The target was ChlI/MoxR AAA lid domain-containing protein from Planctomycetales.

Target sequence: MTADEIVQLQQMVRRVPIAPHVIHFALRLVRATRVEEDDVPELVREWVSWGAGPRGVQYLLLAGKARAVLEGRFFVTTDDIKAVAKPVLRHRVITNYSAESSGITPDAVVERLLDELPDRRPGDEVAASVKQALTG

Starting binder sequence: DDEADRATLKSIFEFLKEVLEDRKKKLKALKYMLKHGDPDDAEYLEEMIKQVEENMRFAEKIIKFIEKLI

Computed backbone of the complex, before any changes:
């Protein structure tokens, strides 16, 4: 999918706002998959070879908006992000050899991360930038 | 990268199709309630049906666009 095609999808769903705390939740989820981050969950260090990047956040927000509309809402909740987390991240989180030999799938990693992540944290009211949040 | 994006879009498409099928079941139930239920609820049910149909049409456009990218 090209950048232009991503923009077209975003234009189609621009009427569905996302509160900052929901964006922060999506960012925390994606950051939690990234082995190189300082405070990643132990399960990620154990099972993940490569985590999701900024495209993963974009897809979480896009799919979350589509799910919200289908559920009859014109706002996104953290439950929408949780519901789309597996289909979005399944192909963007790469498990390592240890995970494969143990039968641990990307879906299983995502499920465990969703169990550990808080829906809200102090500071979530501050506007979020997907690109800025994942740089570093 | 293009392969990962296509796989992601296919997974999203399949997931959203499942959600859409669930909403179709809800629409059918609402139409049944309108036809067989309390006449005093008719205006409320008609508004709910209209809203569900509009939401489904919008989401179907998104699903069709994603399908073209696969």
């Amino acid at each position: 999918m090209t950048a232009d095609e991503i923009v077209q999808l975003q234009q189609m769903v621009r009427r569905v706002p996302i509160a900052p705390h929901v964006i922060h939740f999506a960012l925390r989820l994606v950051r939690a998959t990234r082995v190189e981050e300082d405070d990643v969950p132990e399960l990620v260090r154990e099972w993940v070879s490569w985590g999701a990047g900024p495209r993963g956040v974009q897809y979480l927000l896009l799919a979350g908006k589509a799910r919200a509309v289908l559920e009859g809402r014109f706002f996104v909740t953290t439950d929408d992000i949780k519901a789309v987390a597996k289909p979005v991240l399944r192909h963007r989180v790469i498990t390592n050899y240890s995970a494969e030999s143990s039968g641990i799938t990307p879906d299983a990693v995502v499920e465990r991360l969703l169990d550990e992540l808080p829906d809200r944290r102090p500071g979530d009211e501050v506007a979020a930038s997907v690109k800025q949040a994942l740089t570093g | 990268d293009d392969e990962a994006d296509r796989a992601t879009l296919k997974s999203i498409f399949e997931f959203l199709k499942e959600v859409l099928e669930d909403r179709k079941k809800k629409l059918k139930a609402l139409k049944y309630m309108l036809k067989h239920g309390d006449p005093d609820d008719a205006e409320y049910l008609e508004e709910m049906i209209k809203q569900v149909e509009e939401n489904m049409r919008f989401a179907e456009k998104i699903i069709k666009f994603i399908e073209k990218l696969i």

All structures and binding effects described here were computed, and none was measured.

## Mutant 1

Binder serine 11 was changed to glutamine and leucine 69 to histidine. Ser11 had hydrogen-bonded to target His91 and touched Pro87, while Leu69 lay against target Met1 and Glu5. The mutant scored far below the starting design. Gln11 hydrogen-bonded to Arg90 instead, and His69 made no lasting contact. Either loss could have contributed.

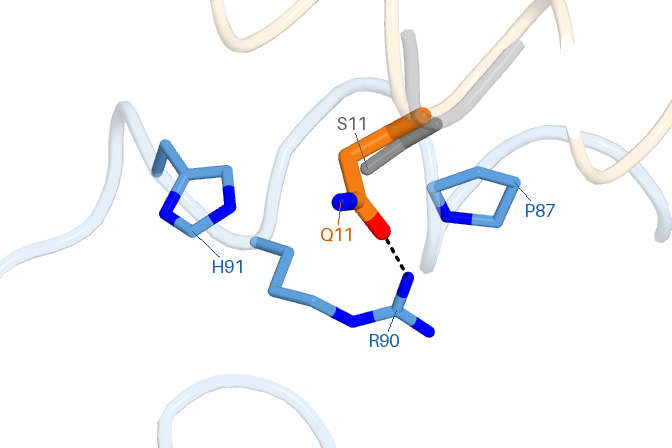
Serine 11 (gray) to glutamine (orange), with target Pro87, Arg90 and His91 (blue). Each close-up shows one of several predicted models, with close polar atoms joined by dashes; the description keeps to bonds found in a majority of the models.

## Mutant 2

Leucine 9, against target Met1 and Tyr59, became valine, and leucine 16, against target Ala66 and Leu70, became aspartate. The predicted effect was strongly negative. No reliable complex emerged, plausibly because aspartate brought charge into a nonpolar patch.

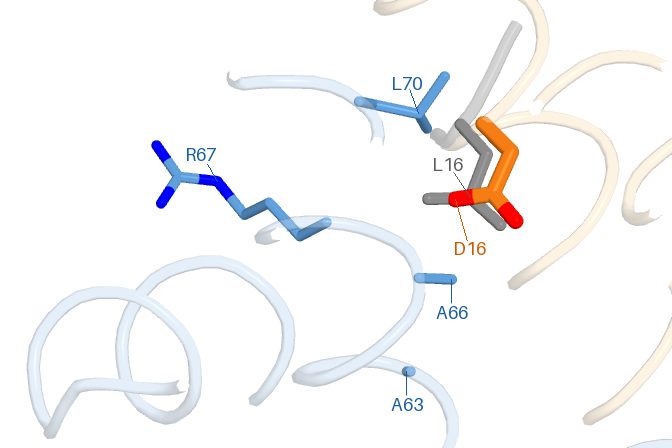
Leucine 16 to aspartate, with target Ala63, Ala66, Arg67 and Leu70.

## Mutant 3

The mutations were alanine 4 to serine and serine 11 to threonine. Ala4 had only grazed target His91 and Arg92, whereas Ser11 hydrogen-bonded to His91. The pair was predicted to impair binding severely. Ser4 bonded to Arg92 and Thr11 to the Pro87 backbone, but these gains apparently could not offset losing the His91 bond and some packing on target Met1 and Arg67.

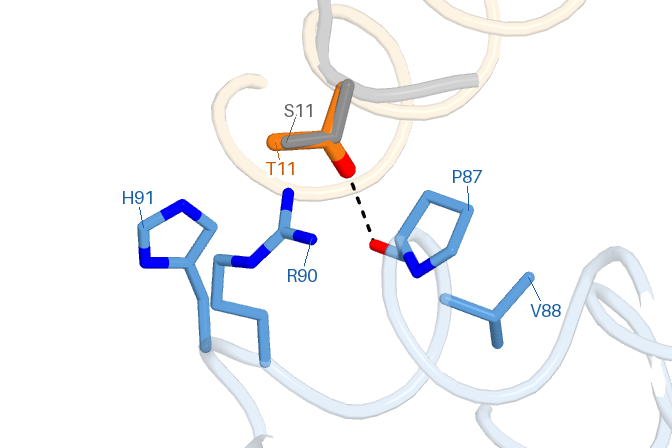
Serine 11 to threonine, with target Pro87, Val88, Arg90 and His91.

## Mutant 4

Phenylalanine 15 was changed to tyrosine and leucine 20 to lysine. Phe15 had rested on target Arg67, Ala83, Val84 and Pro87, and Leu20 on Leu70. This mutant ranked higher and became the working design. Tyr15 kept the ring's packing and added a hydrogen bond to Arg67, while Lys20 still touched Leu70. The added hydroxyl was a plausible cause, though it was not tested alone.

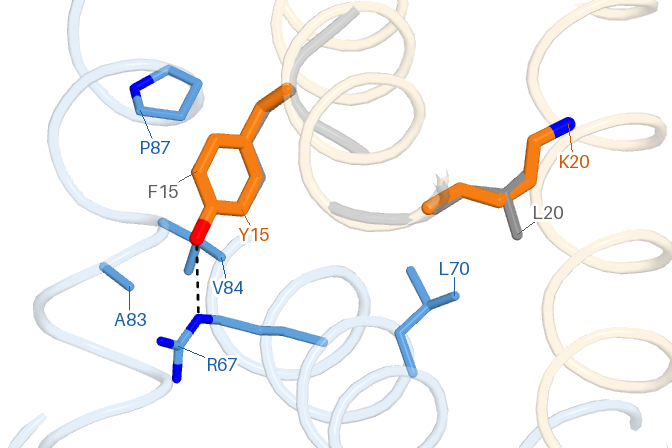
Phenylalanine 15 to tyrosine and leucine 20 to lysine, with target Arg67, Leu70, Ala83, Val84 and Pro87.

## Mutant 5

Isoleucine 12 became phenylalanine and arginine 23 became lysine. Ile12 had nestled among target Tyr59, Ala63 and Val88, and Arg23 had touched Leu70 and Glu71, hydrogen-bonding to the Leu70 backbone. The mutant ranked far lower. Its placement was uncertain, perhaps because the ring overfilled a space suited to isoleucine.

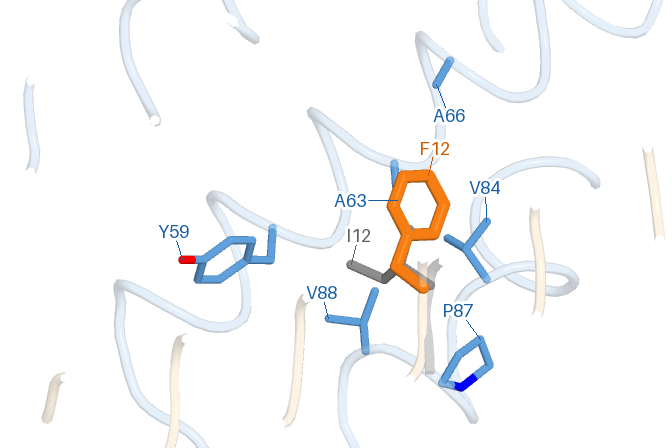
Isoleucine 12 to phenylalanine, with target Tyr59, Ala63 and Val88.

## Mutant 6

Aspartate 5 was changed to leucine and asparagine 55 to tryptophan. Asp5 had formed salt bridges with target Arg55 and Arg92 and a hydrogen bond with Tyr59; binder Asn55 only brushed Val69, Gly72 and Phe74. The changes were predicted to be highly damaging. No dependable binding mode was found. Leucine could not pair with the arginines, and tryptophan may have been too bulky.

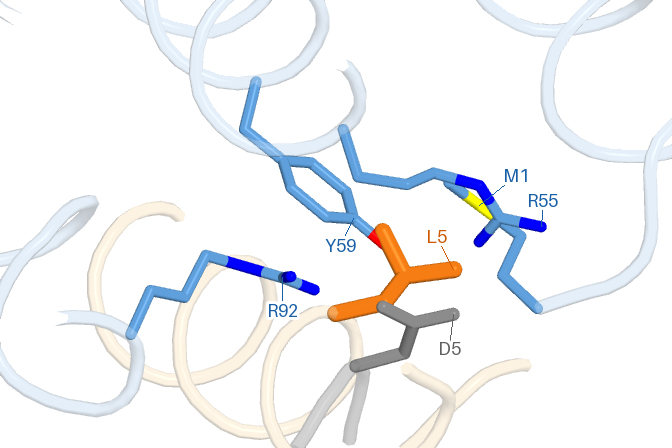
Aspartate 5 to leucine, overlaid on the earlier design's pose, with target Met1, Arg55, Tyr59 and Arg92.

## Mutant 7

Tyrosine 15, which bonded to target Arg67 and covered Ala83, Val84 and Pro87, became serine. Leucine 69, by then barely reaching target Met1, became asparagine. The result scored far below the working design. Asn69 touched Met1, but Ser15 reached only Pro87, suggesting that a hydroxyl could not substitute for the whole ring.

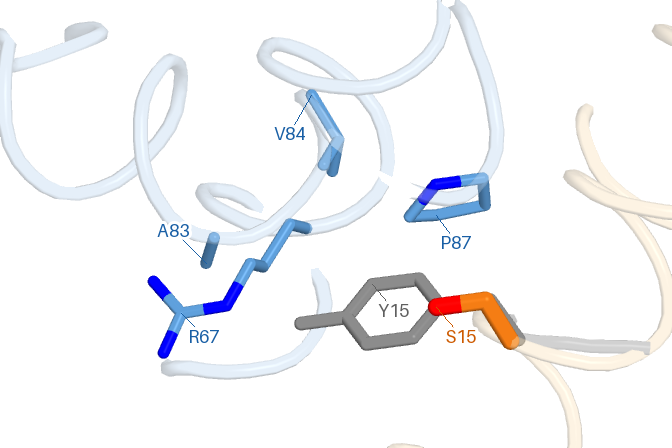
Tyrosine 15 to serine, with target Arg67, Ala83, Val84 and Pro87.

## Mutant 8

Serine 11 to threonine was combined with tyrosine 15 to phenylalanine. The old residues had hydrogen-bonded to target His91 and Arg67, respectively. The predicted effect was large and negative. Thr11 again bonded to the Pro87 backbone, Phe15 kept its nonpolar partners but lost Arg67, and binder Lys20 left Leu70. Both original hydrogen bonds may have mattered.

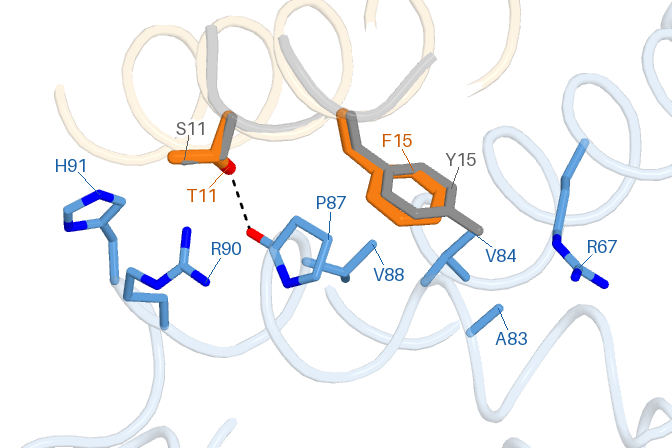
Tyrosine 15 to phenylalanine and serine 11 to threonine, with target Arg67, Val84, Pro87 and His91.

## Mutant 9

The same partners of target His91 and Arg67 were changed again, serine 11 to alanine and tyrosine 15 to histidine. The mutant ranked lower. Both new residues touched only Pro87, and Lys20 lost Leu70. Histidine's smaller, more polar ring probably suited the Ala83 and Val84 surface poorly.

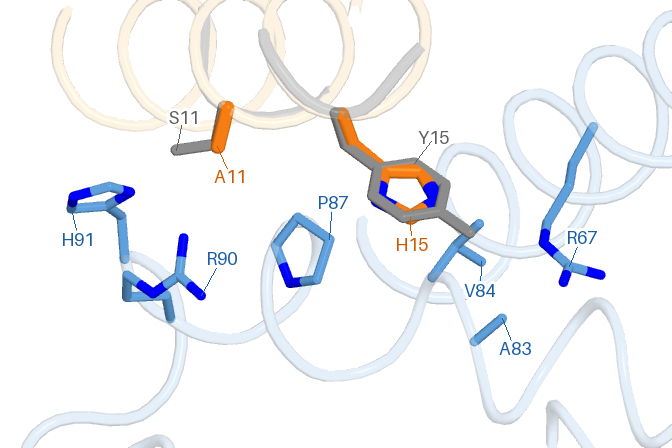
Tyrosine 15 to histidine and serine 11 to alanine, with target Arg67, Val84, Pro87 and His91.

## Mutant 10

Tyrosine 15, spanning target Arg67, Ala83, Val84 and Pro87, became leucine, and isoleucine 62, against target Ala66, also became leucine. Together they were predicted to impair binding greatly. Leu62 additionally reached Met12 and Val13, but Leu15 lost Arg67 and Ala83, and Lys20 again lost Leu70. Nonpolar character alone seemed insufficient at position 15.

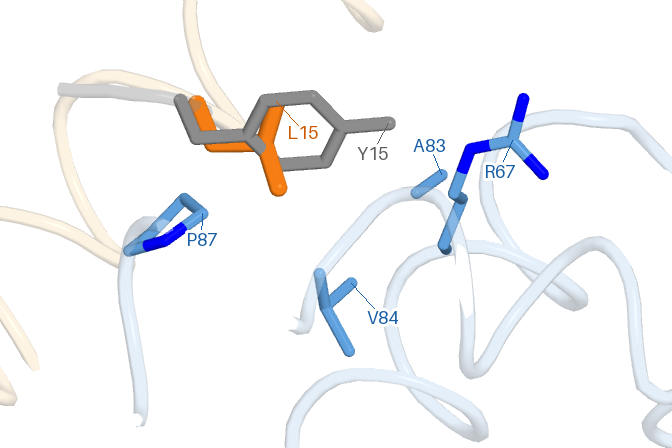
Tyrosine 15 to leucine, with target Arg67, Ala83, Val84 and Pro87.

## Mutant 11

Leucine 16 was changed to tryptophan and asparagine 55 to valine. Leu16 had sat on target Ala66 and Leu70, while Asn55 skimmed Val69, Gly72 and Phe74. This mutant scored far below the working design. It could not be placed reliably, possibly because either larger or branched side chains crowded the target helix.

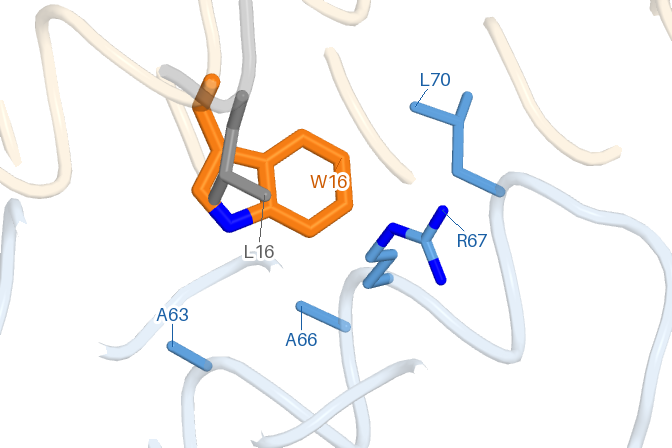
Leucine 16 to tryptophan, with target Ala63, Ala66, Arg67 and Leu70.

## Mutant 12

Valine 52, which had no persistent target contact, became glutamine, and asparagine 55, loosely touching target Val69, Gly72 and Phe74, became glycine. The pair was predicted to improve binding and was carried forward. Gln52 hydrogen-bonded to the Leu70 backbone as binder Arg23 gave up that role, and the binder Ala4 backbone bonded to Arg92. Gly55 made only faint contacts but may have left room for glutamine to approach.

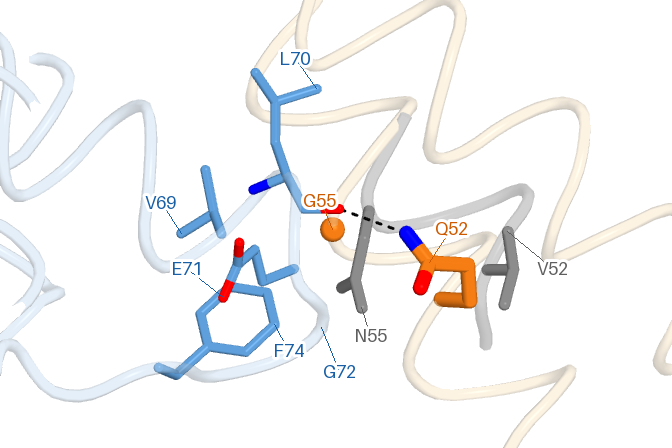
Asparagine 55 to glycine and valine 52 to glutamine, with target Val69, Leu70, Gly72 and Phe74.

## Mutant 13

Isoleucine 63 was changed to valine and phenylalanine 65 to tyrosine. Ile63 had grazed target Leu70, and Phe65 had lain across Gln8, Leu9 and Met12. The mutant ranked much lower. Val63 made no stable contact, Tyr65 retained only Leu9, and Gln52 lost its backbone bond. Here an added hydroxyl may have displaced a well-seated ring.

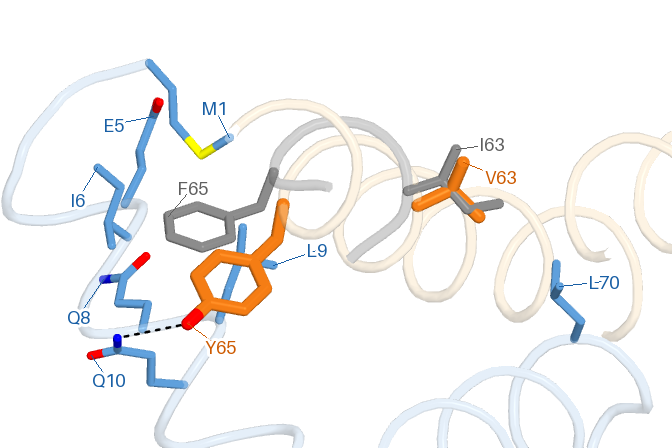
Phenylalanine 65 to tyrosine and isoleucine 63 to valine, with target Gln8, Leu9 and Leu70.

## Mutant 14

Serine 11 became tyrosine and glutamine 52 became leucine. They had hydrogen-bonded to target His91 and the Leu70 backbone, respectively. The predicted effect was sharply negative. The model gave no trustworthy arrangement; tyrosine was probably too large beside Pro87, and leucine's side chain could not hydrogen-bond.

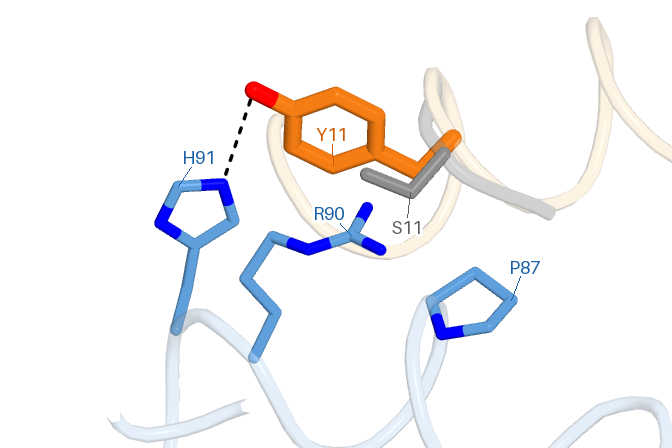
Serine 11 to tyrosine, with target Pro87, Arg90 and His91.

## Mutant 15

Alanine 59, against target Leu70, was changed to glycine, and lysine 61, just reaching target Met12, to arginine. The combination was predicted to be advantageous and became the working design. Neither new residue made more than glancing contact, but binder Ile63 settled onto Leu70 and binder Leu69 onto target Leu9. Removing the methyl group may have let the second helix sit closer, although the contacts did not establish a cause.

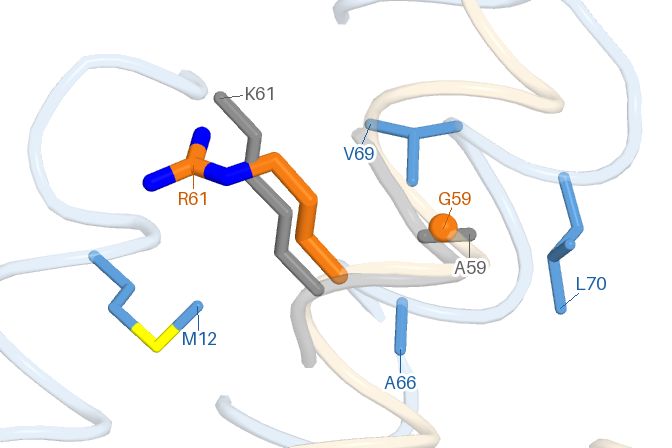
Alanine 59 to glycine and lysine 61 to arginine, with target Met12, Ala66, Val69 and Leu70.

## Mutant 16

Glutamate 60 became proline and isoleucine 62 became leucine. Glu60 had brushed target Leu70, while Ile62 touched Val13 and Ala66. The mutant scored below the working design. Leu62 traded Val13 for Val69 and binder Gln51 reached Glu71 and Gly72, but Gln52 lost its hydrogen bond and binder Phe58 left Val69. Proline may have distorted the helix.

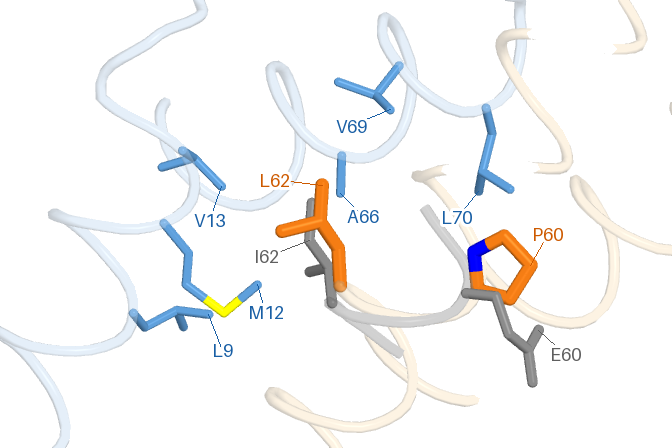
Isoleucine 62 to leucine and glutamate 60 to proline, with target Val13, Ala66, Val69 and Leu70.

## Final design and target preferences

Mutant 15 was the best overall, ranking far above the start with a confidently predicted interface. It carried Tyr15, Lys20, Gln52, Gly55, Gly59 and Arg61.

Final sequence: DDEADRATLKSIFEYLKEVKEDRKKKLKALKYMLKHGDPDDAEYLEEMIKQQEEGMRFGERIIKFIEKLI

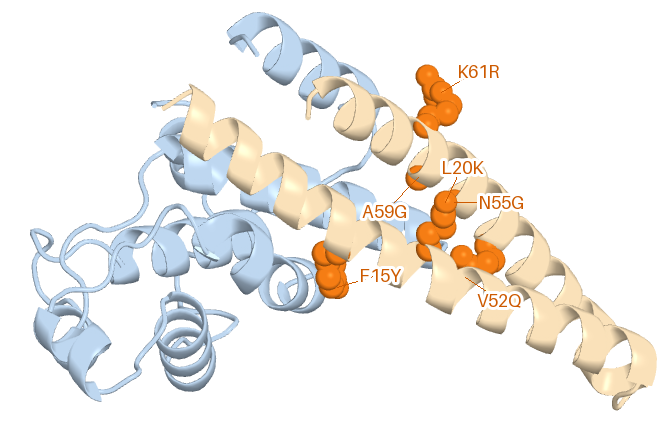
The final complex, with the target pale blue, the binder pale orange and the changed side chains as orange spheres.

Mutations were always paired, so individual preferences remained inferences. On the binder's first helix, the predictions favored an acidic residue at position 5 for target Arg55 and Arg92, serine at 11 for His91, and tyrosine at 15 to cover Ala83, Val84 and Pro87 while bonding to Arg67. Medium-sized aliphatic residues suited positions 12 and 16, facing target Tyr59, Ala63, Ala66, Leu70 and Val88.

On the second helix, they favored glutamine at 52 for the target Leu70 backbone and glycine at 55 and 59. Nonpolar Phe58, Ile62, Ile63, Phe65 and Leu69 covered the target surface around Leu9, Met12, Val13, Val69 and Leu70.

The predictions argued against bulky rings at 11, 12, 16 or 55, charge at 16, loss of the acid at 5, smaller residues at 15, a hydroxyl on the ring at 65, and proline within the second helix.